Client: The target is arsenate reductase (glutaredoxin) from Bacteroidota: MAVKLYHNTRCSKSRDVCTILEKKKVKTEVIEYLKTPLTQKELKDLLKMLNMKASELVRKGEPLFKEKYQGKKLTEVQWIKALIENPILIERPIIVKDDKAIIGRPPEKVIEFLKK

The starting antibody Fv, numbered sequentially along each chain, is: VH: QVQLVQSGAEVKKPGSSVKVSCKASGGSISRHPISWVRQAPGQGLEWMGWILQKLDLPNYAQKFQGRVIITADESSNTAYMELNSLKSEDTAVYYCAKILSDSGSKSLFNSGIGMDIWGQGTMVTVSS VL: DIVLTQTPLSLPVSLGDQASISCRSSQSLLDDDGDSFLHWYLQKPGQSPKLLIYKASNRASGVPDRFSGSGSGTDFTLKISRVEAEDLGVYFCSQSWDPLNITFGAGTKLELK

A model of the two together, with the target as the first chain:
């Protein structure tokens, strides 16, 4: 399986990416990361493929972020732990192909990503 | 403001095809999904499909899969709906509509919001 | 298919009345961002449908403030605070939560008593 989709069905942009992948007939492994949490290794691999720091993957609009993390300075290690423990904080959707990854925002980015 | 102007009314025989045009002015159709909706006389609204031309992404309602072709031509700023193998039950007014741009989104793919600009409708009558 | 059930199917009113139209969805239309993907349209006799309310409660451009939408998830209401003659026609709810299968309610005819 060459394409993985880290998916949240309650997120319209995640559903839109899923629609694009289906219409383009792309073989896709769907990972519902809110039900099957990411391991620390898996998250670190994603961050490397995204070329992102953990702090950049955080959804700052979440109530949980505002309650527990607003205004705090965390290290990279601390952010990785926070995202593992609170997967709702992870920006979505994430699409992985051939050791590369993108955030599917806007959803149409996945089309150019598939051509690489 | 975008305006959508459709081609004129048509009378067709059963078994034939119809192609309705939807020309936009005041903005480009390639950056917004263009939806097609029909309404049989005295009946409700029935979604047929949409296209987002910039992404070459047509979607068709299951009922019309295999009979409908939805396309768009960026150079003429015109969307088209072709319905094949016409039956008397296909007698309806056919509308094109632009899906509303979400002001908080930079996405070209706006499938999740309503249709804010509608064409005037094209009456298609299928009779022998 | 996501089925939208509108009630009533016919709503006789006098001008100046408040009117209320219900739309119930067979499944939740709620998104994580708190939006419900439910929209309201008015079709006046002989005209194209006109968008009134999108995402449950947002008035479309040019829609008078006597129109309001409310509800979330599965139960939605369109209210008209003071019915005017130009408000007569058929009201449809529609969902776009499923981008592969947009559906409409059967319609509610707002008409004079």
């Amino acid at each position: 399986m060459a394409v993985k989709l880290y998916h949240n069905t309650r997120c319209s942009k995640s559903r839109d990416v899923c629609t694009i992948l289906e219409k383009k007939k792309v073989k896709t492994e769907v990972i519902e990361y809110l039900k099957t949490p990411l391991t620390q290794k898996e998250l670190k691999d994603l961050l490397k493929m995204l070329n992102m720091k953990a702090s950049e993957l955080v959804r700052k609009g979440e109530p949980l972020f505002k309650e527990k993390y607003q205004g705090k300075k965390l290290t990279e290690v601390q952010w990785i732990k926070a995202l593992i423990e609170n997967p709702i904080l992870i920006e979505r959707p994430i699409i992985v192909k051939d050791d590369k990854a993108i955030i599917g925002r806007p959803p149409e980015k996945v089309i150019e990503f598939l051509k690489k | 403001q975008v305006q959508l102007v459709q081609s004129g009314a048509e009378v067709k025989k059963p078994g034939s095809s119809v192609k309705v045009s939807c020309k936009a002015s005041g903005g480009s159709i390639s950056r917004h999904p263009i939806s097609w909706v029909r309404q049989a006389p005295g009946q409700g609204l029935e979604w047929m499909g949409w296209i987002l031309q910039k992404l070459d992404l047509p979607n068709y309602a299951q009922k019309f899969q295999g009979r409908v072709i939805i396309t768009a031509d960026e150079s003429s700023n015109t969307a088209y709906m072709e319905l094949n193998s016409l039956k008397s039950e296909d007698t309806a007014v056919y509308y094109c509509a632009k899906i509303l741009s979400d002001s908080g989104s930079k996405s070209l793919f706006n499938s999740g919001i309503g249709m804010d600009i509608w064409g005037q409708g094209t009456m298609v009558t299928v009779s022998s | 298919d996501i089925v939208l059930t509108q009630t009533p199917l016919s709503l006789p009113v006098s001008l100046g009345d408040q009117a209320s139209i219900s739309c119930r969805s067979s499944q939740s239309l709620l998104d994580d961002d708190g939006d419900s993907f439910l929209h309201w349209y008015l079709q006046k006799p002989g005209q194209s449908p006109k968008l009134l309310i999108y995402k449950a409660s947002n008035r479309a451009s040019g829609v008078p403030d006597r129109f309001s939408g409310s509800g979330s998830g599965t139960d939605f209401t369109l209210k008209i605070s003071r019915v005017e003659a130009e408000d007569l026609g058929v009201y449809f709810c529609s969902q776009s939560w499923d981008p592969l299968n947009i559906t409409f309610g059967a319609g509610t005819k707002l008409e004079l008593k």

Consultant: All the structures and binding effects discussed here are computed predictions, not measurements.

Client: What happens with heavy Asp56Asn and light Asp31Val?

Consultant: The pair is predicted to bind worse. Light Asp31, in CDR-L1, sits against target Cys11 and Ser12, hydrogen-bonds to Ser12 and forms a salt bridge with Arg15. Valine cannot supply those polar bonds. Heavy Asp56 only grazes target Lys24, but the mutant has no reliable pose, and the blame cannot be divided.

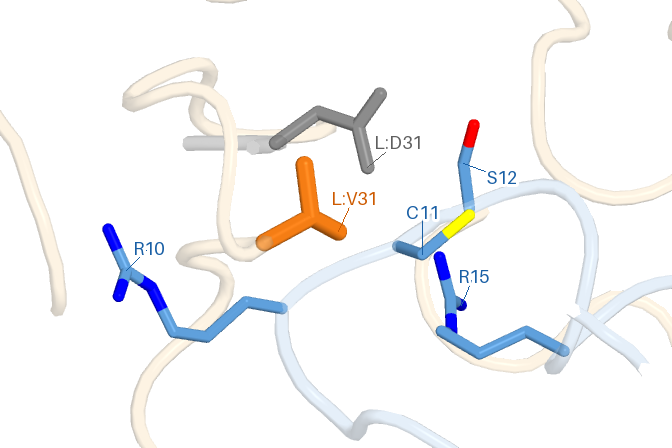
Light Asp31Val near target Cys11, Ser12 and Arg15, with the old side chain gray, the new orange and the target blue. Here and below, any dashes link polar atoms that lie close in one sampled model; only those that persist from model to model count as bonds in the text.

Client: And heavy Leu55Glu with light Phe37Leu?

Consultant: The calculation disfavors them. Heavy Leu55, in CDR-H2, rests against target Glu108 and Ile111, where a new negative charge could be repelled. Light Phe37 covers target Ser12, which leucine may reach less well. Neither explanation is certain without a dependable pose.

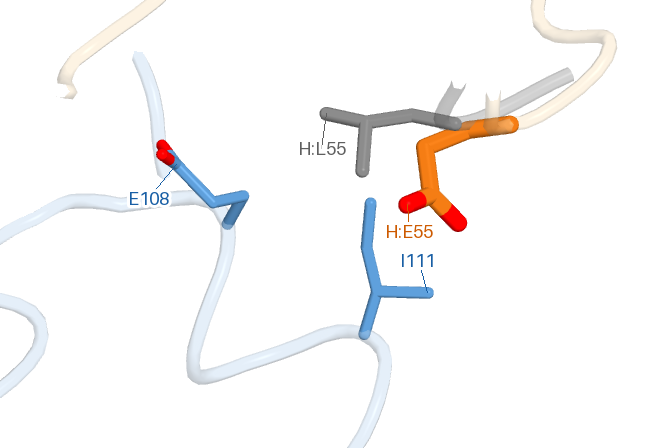
Heavy Leu55Glu beside target Glu108 and Ile111.

Client: What about heavy Asp56Gly, Leu108Asp and Phe109Trp together?

Consultant: This mutant underperforms in silico, and its placement is uncertain. In CDR-H3, Leu108 hydrogen-bonds through its backbone to target Glu108, so aspartate would bring like charges together. Phe109 lies against target Asp16 and Ile20, where tryptophan may be too bulky. Any of the edits could be responsible.

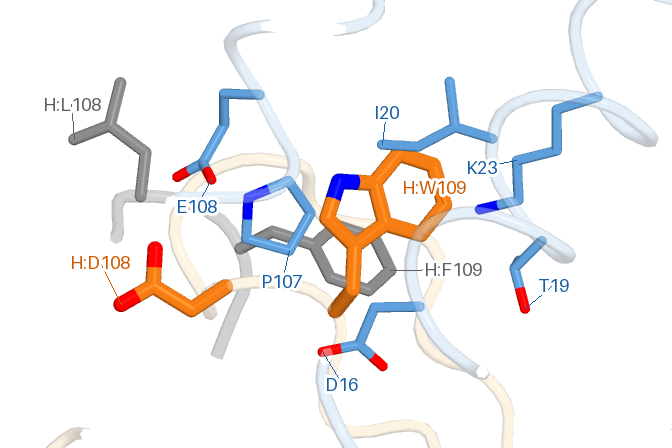
Heavy Phe109Trp and Leu108Asp near target Asp16, Ile20 and Glu108.

Client: How does light Asp31Asn do alone?

Consultant: It is predicted to be harmful. Asparagine keeps aspartate's size and can hydrogen-bond, but cannot form the salt bridge with target Arg15. That suggests the charge matters, although no clear pose emerges.

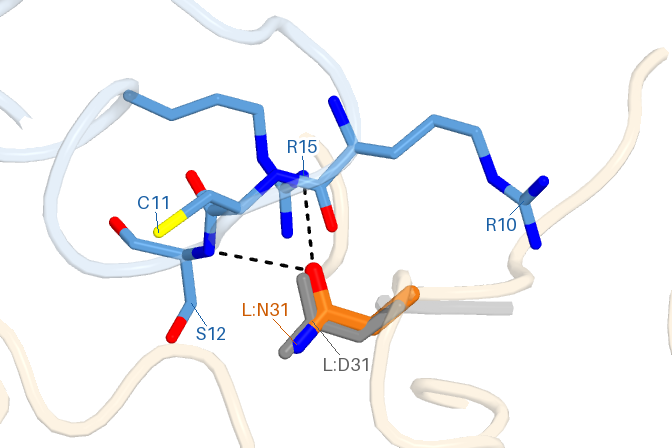
Light Asp31Asn near target Cys11, Ser12 and Arg15.

Client: And heavy Asp56Leu?

Consultant: Binding is predicted to be worse, with no settled pose. Asp56 hardly meets target Lys24, so the contacts do not explain this. It may help shape the loop or attract nearby lysines.

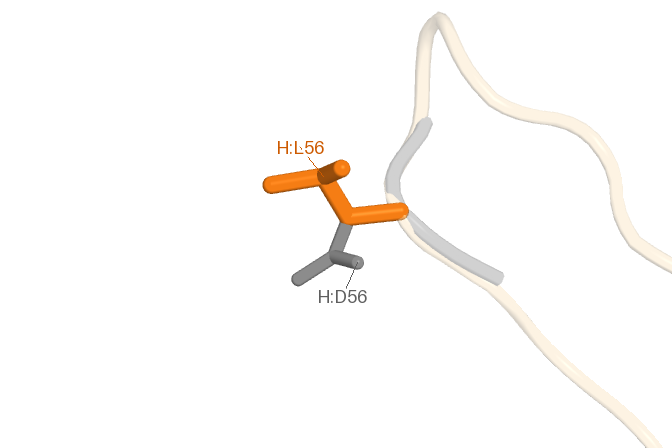
Heavy Asp56Leu, with no target residue close enough to draw.

Client: What does heavy Phe109His do?

Consultant: It underperforms in silico. Histidine is smaller and more polar, so it probably replaces phenylalanine's packing against target Asp16 and Ile20 poorly. Its own contacts cannot be assigned with confidence.

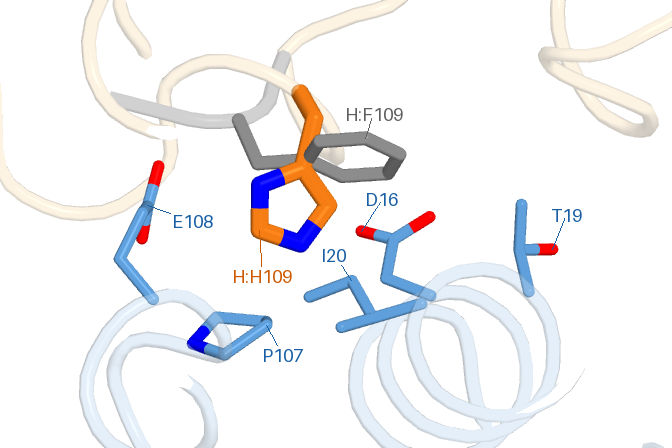
Heavy Phe109His near target Asp16, Thr19 and Ile20.

Client: How about light Leu100Gln?

Consultant: It is predicted to bind better and becomes the incumbent. In CDR-L3, leucine touches only target Thr19. Glutamine keeps that contact, reaches Lys23 and hydrogen-bonds to Glu22, which seems to suit this polar stretch of helix. The heavy chain also adjusts: Trp50 meets target Thr19, Asp56 gains a backbone hydrogen bond with Lys24, and Leu57 takes over from Phe109 against Ile20.

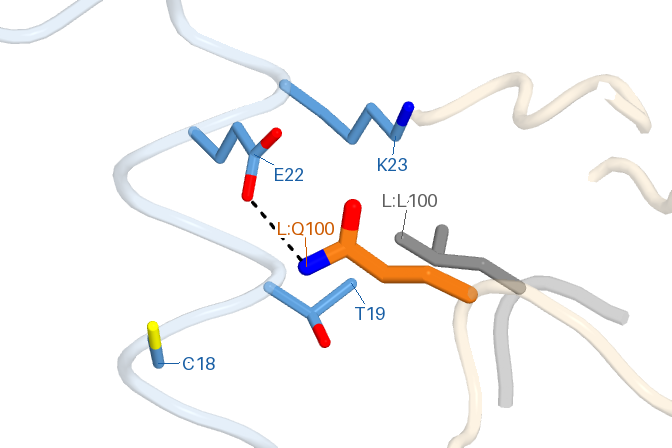
Light Leu100Gln beside target Thr19, Glu22 and Lys23.

Client: What comes of heavy Ser111Tyr?

Consultant: The calculation strongly disfavors it against the new incumbent. This CDR-H3 serine hydrogen-bonds to target Asp16. Tyrosine carries its hydroxyl much farther out, on a ring that probably does not fit, and no convincing pose results.

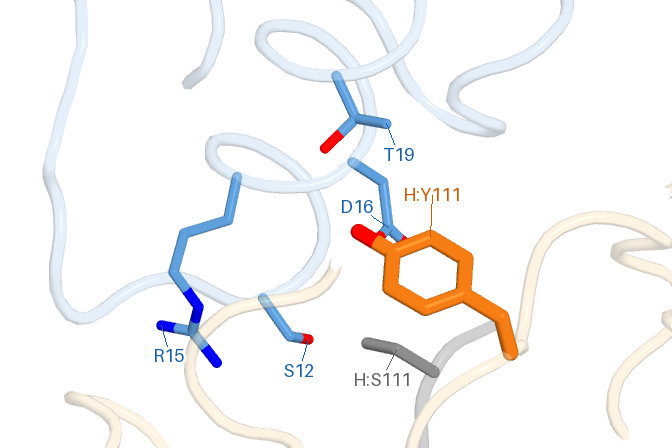
Heavy Ser111Tyr, overlaid on the earlier design's pose, near target Arg15, Asp16 and Thr19.

Client: And heavy Leu57Phe and Phe109Gln with light Phe37Gly?

Consultant: Predicted binding is far worse. Heavy Leu57 nestles against target Ile20, Lys23 and Lys24, where a ring could crowd. The other edits remove rings lying against target Asp16 and Ser12. With no trustworthy pose, I cannot single out a cause.

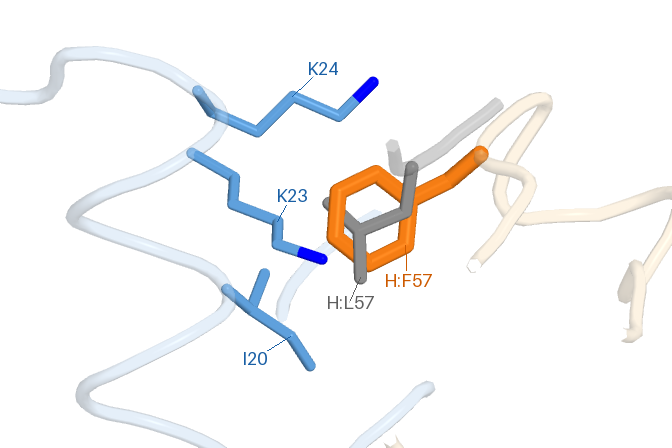
Heavy Leu57Phe beside target Ile20, Lys23 and Lys24.

Client: What about light Phe37Asp by itself?

Consultant: It is predicted to be very harmful, leaving the binding geometry unresolved. A short, charged side chain replaces the ring over target Ser12. Every replacement so far is smaller and nonaromatic, so lost packing is a plausible common thread, though only this mutant isolates the position.

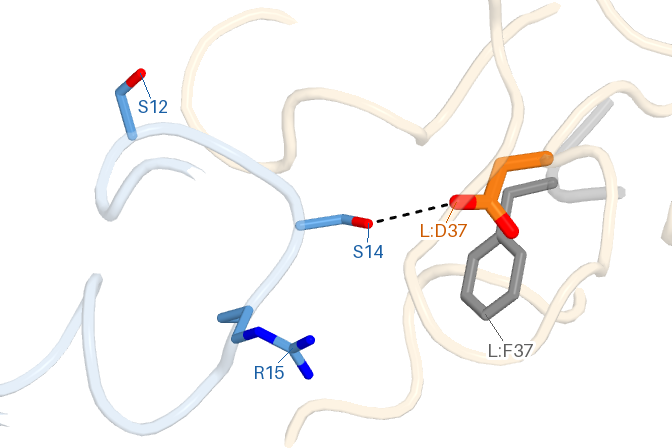
Light Phe37Asp near target Ser12, Ser14 and Arg15.

Client: And heavy Asp56Leu combined with light Asp33Trp?

Consultant: The combination underperforms badly in silico and cannot be placed reliably. Heavy Asp56 now has its backbone bond with target Lys24, and leucine is already disfavored in the starting design. Light Asp33 only brushes target Arg59 in the incumbent, but tryptophan would exchange a complementary charge for bulk.

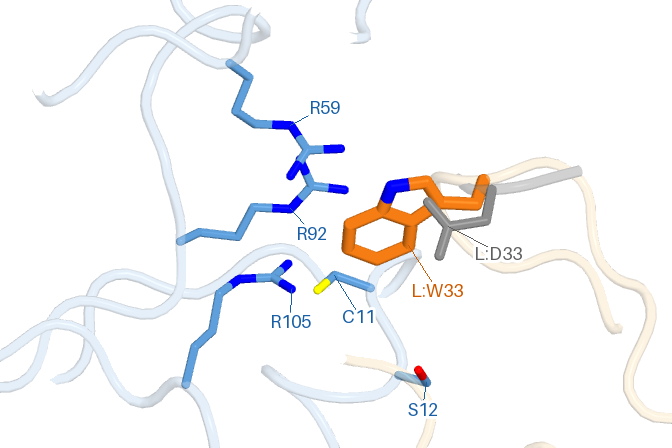
Light Asp33Trp, overlaid on the earlier design's pose, near target Arg59, Arg92 and Arg105.

Client: How does light Gln100Ile fare?

Consultant: It is disfavored by the calculation. Like the original leucine, isoleucine touches target Thr19 but misses Glu22 and Lys23. The heavy-chain adjustments that accompany glutamine also reverse. This supports the idea that the position needs reach and a polar tip.

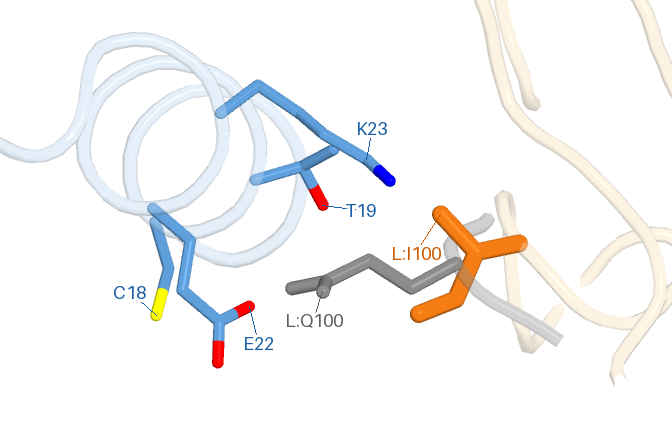
Light Gln100Ile beside target Thr19, Glu22 and Lys23.

Client: What about heavy Ile99Thr with light Trp97Phe?

Consultant: The pair outperforms the incumbent in silico and replaces it. Light Phe97 keeps tryptophan's packing and backbone hydrogen bond with target Arg15 and adds contact with Arg10; aromatic rings often sit well against arginine. Light Leu30 gains a backbone bond to Arg10, while light Asp32 loses a salt bridge to it. Heavy position 99 has no lasting target contact either way, but could act indirectly, so the credit stays with the pair.

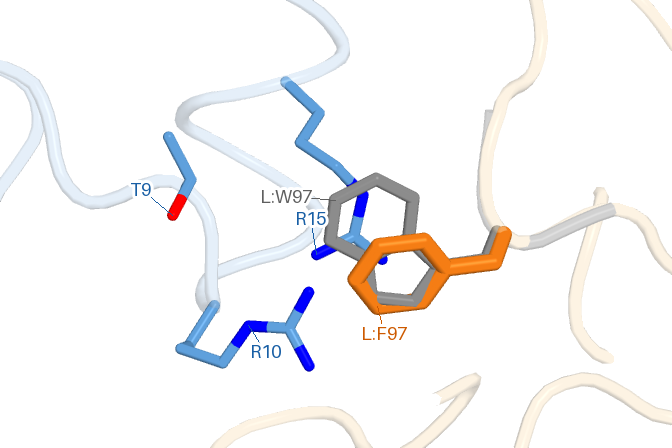
Light Trp97Phe near target Thr9, Arg10 and Arg15.

Client: And heavy Pro58Val, Ser101Arg and Ser107Met?

Consultant: Together they are predicted to be helpful, giving a new incumbent. In CDR-H3, Ser107 only skims the target, whereas the longer, nonpolar methionine lies against target Lys13, Pro106 and Pro107. Position 58 still just grazes target Lys23, and 101 makes no consistent contact. Methionine is the visible change, but its contribution is not isolated.

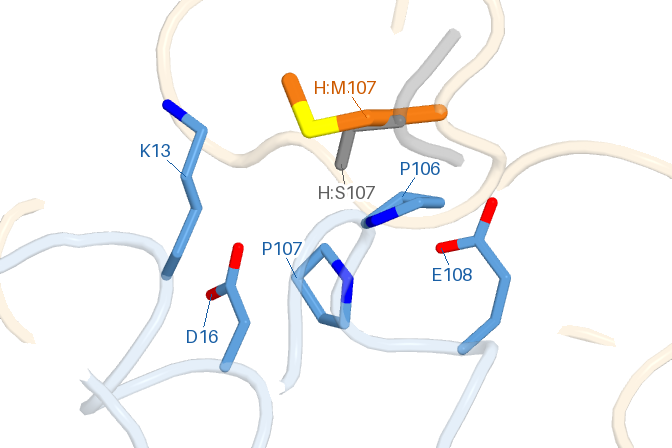
Heavy Ser107Met near target Lys13, Pro106 and Pro107.

Client: What happens with heavy Gln53Ser, Lys106Glu and Met107Ser?

Consultant: They are predicted to be harmless, with no clear gain, so the incumbent stays. Serine at 107 trades methionine's packing for a hydrogen bond to target Glu108. Position 106 hardly reaches Glu108 with either charge, and 53 stays out of regular contact. Methionine therefore looks dispensable, unless the accompanying edits compensate.

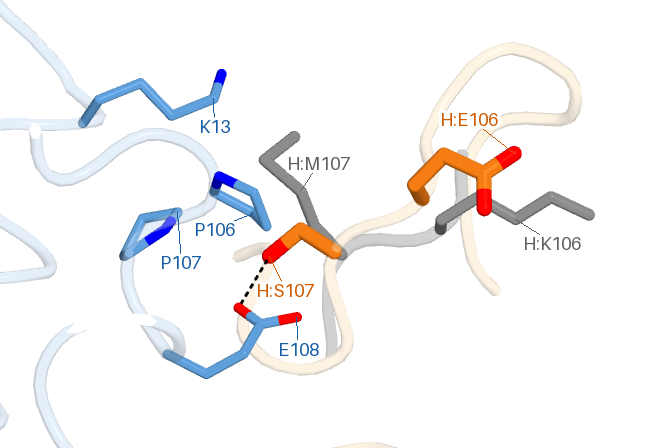
Heavy Met107Ser and Lys106Glu near target Lys13, Pro106, Pro107 and Glu108.

Client: How about heavy Leu55Phe with light Leu29Ser and Asp31Ser?

Consultant: This mutant is predicted to bind far worse. Heavy Phe55 keeps leucine's contacts with target Lys24, Glu108 and Ile111, and light position 29 remains marginal to target Arg10. Light Ser31, however, loses the contacts with target Cys11, Ser12 and Arg15 and only brushes Arg10. That is the likeliest cause, consistent with Asp31Asn, though the other edits may contribute.

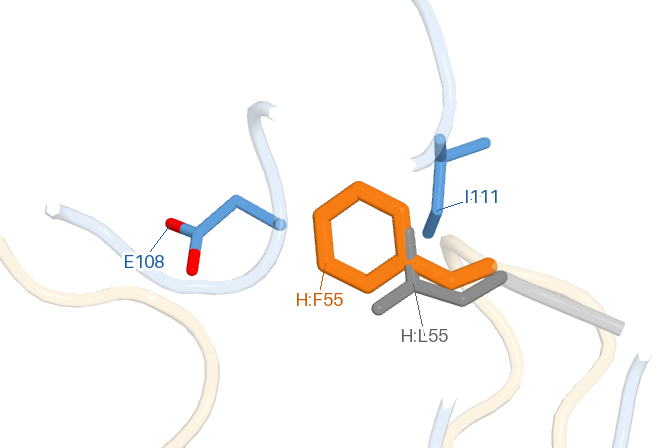
Heavy Leu55Phe beside target Glu108 and Ile111.

Client: Which design comes out best overall?

Consultant: The one carrying heavy Pro58Val, Ile99Thr, Ser101Arg and Ser107Met with light Trp97Phe and Leu100Gln. It far outperforms the start in silico, with a moderately confident predicted interface.

Its sequence is: VH: QVQLVQSGAEVKKPGSSVKVSCKASGGSISRHPISWVRQAPGQGLEWMGWILQKLDLVNYAQKFQGRVIITADESSNTAYMELNSLKSEDTAVYYCAKTLRDSGSKMLFNSGIGMDIWGQGTMVTVSS VL: DIVLTQTPLSLPVSLGDQASISCRSSQSLLDDDGDSFLHWYLQKPGQSPKLLIYKASNRASGVPDRFSGSGSGTDFTLKISRVEAEDLGVYFCSQSFDPQNITFGAGTKLELK

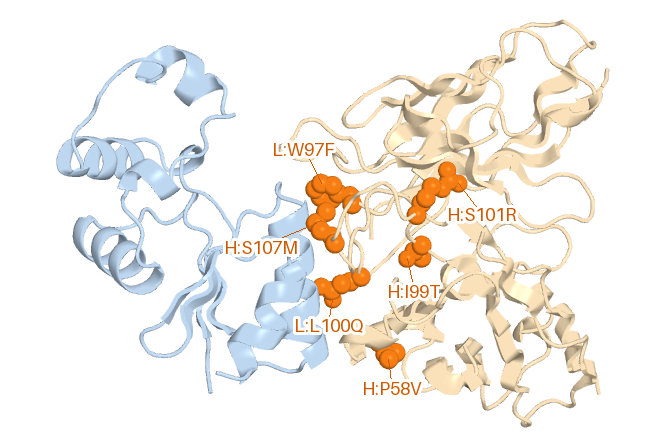
The final complex, with the target pale blue, the binder pale orange and side chains that differ from the start as orange spheres.

Client: What does this target want from a binder?

Consultant: The predictions favor acidic light-chain residues facing its arginines: Asp31 at target Arg15 and Ser12, Asp32 at Arg92, and Asp33 at Arg59. The evidence is strongest for Asp31. They also favor phenylalanines at light 37 and 97, against target Ser12, Arg10 and Arg15, and a long polar side chain, glutamine, at light 100 to reach Thr19, Glu22 and Lys23.

On the heavy chain, they favor nonpolar packing: Leu55 against target Glu108 and Ile111, Leu57 and Phe109 against Ile20, and Leu108 against Glu108. Position 107 appears to accept either methionine's packing or serine's hydrogen bond.

They argue against neutralizing light Asp31, shrinking light Phe37, putting leucine or isoleucine at light 100, and introducing leucine at heavy 56, histidine at heavy 109 or a bulky ring at heavy 111. Acids at heavy 55 and 108, facing target Glu108, also look risky, though they appear only alongside other edits.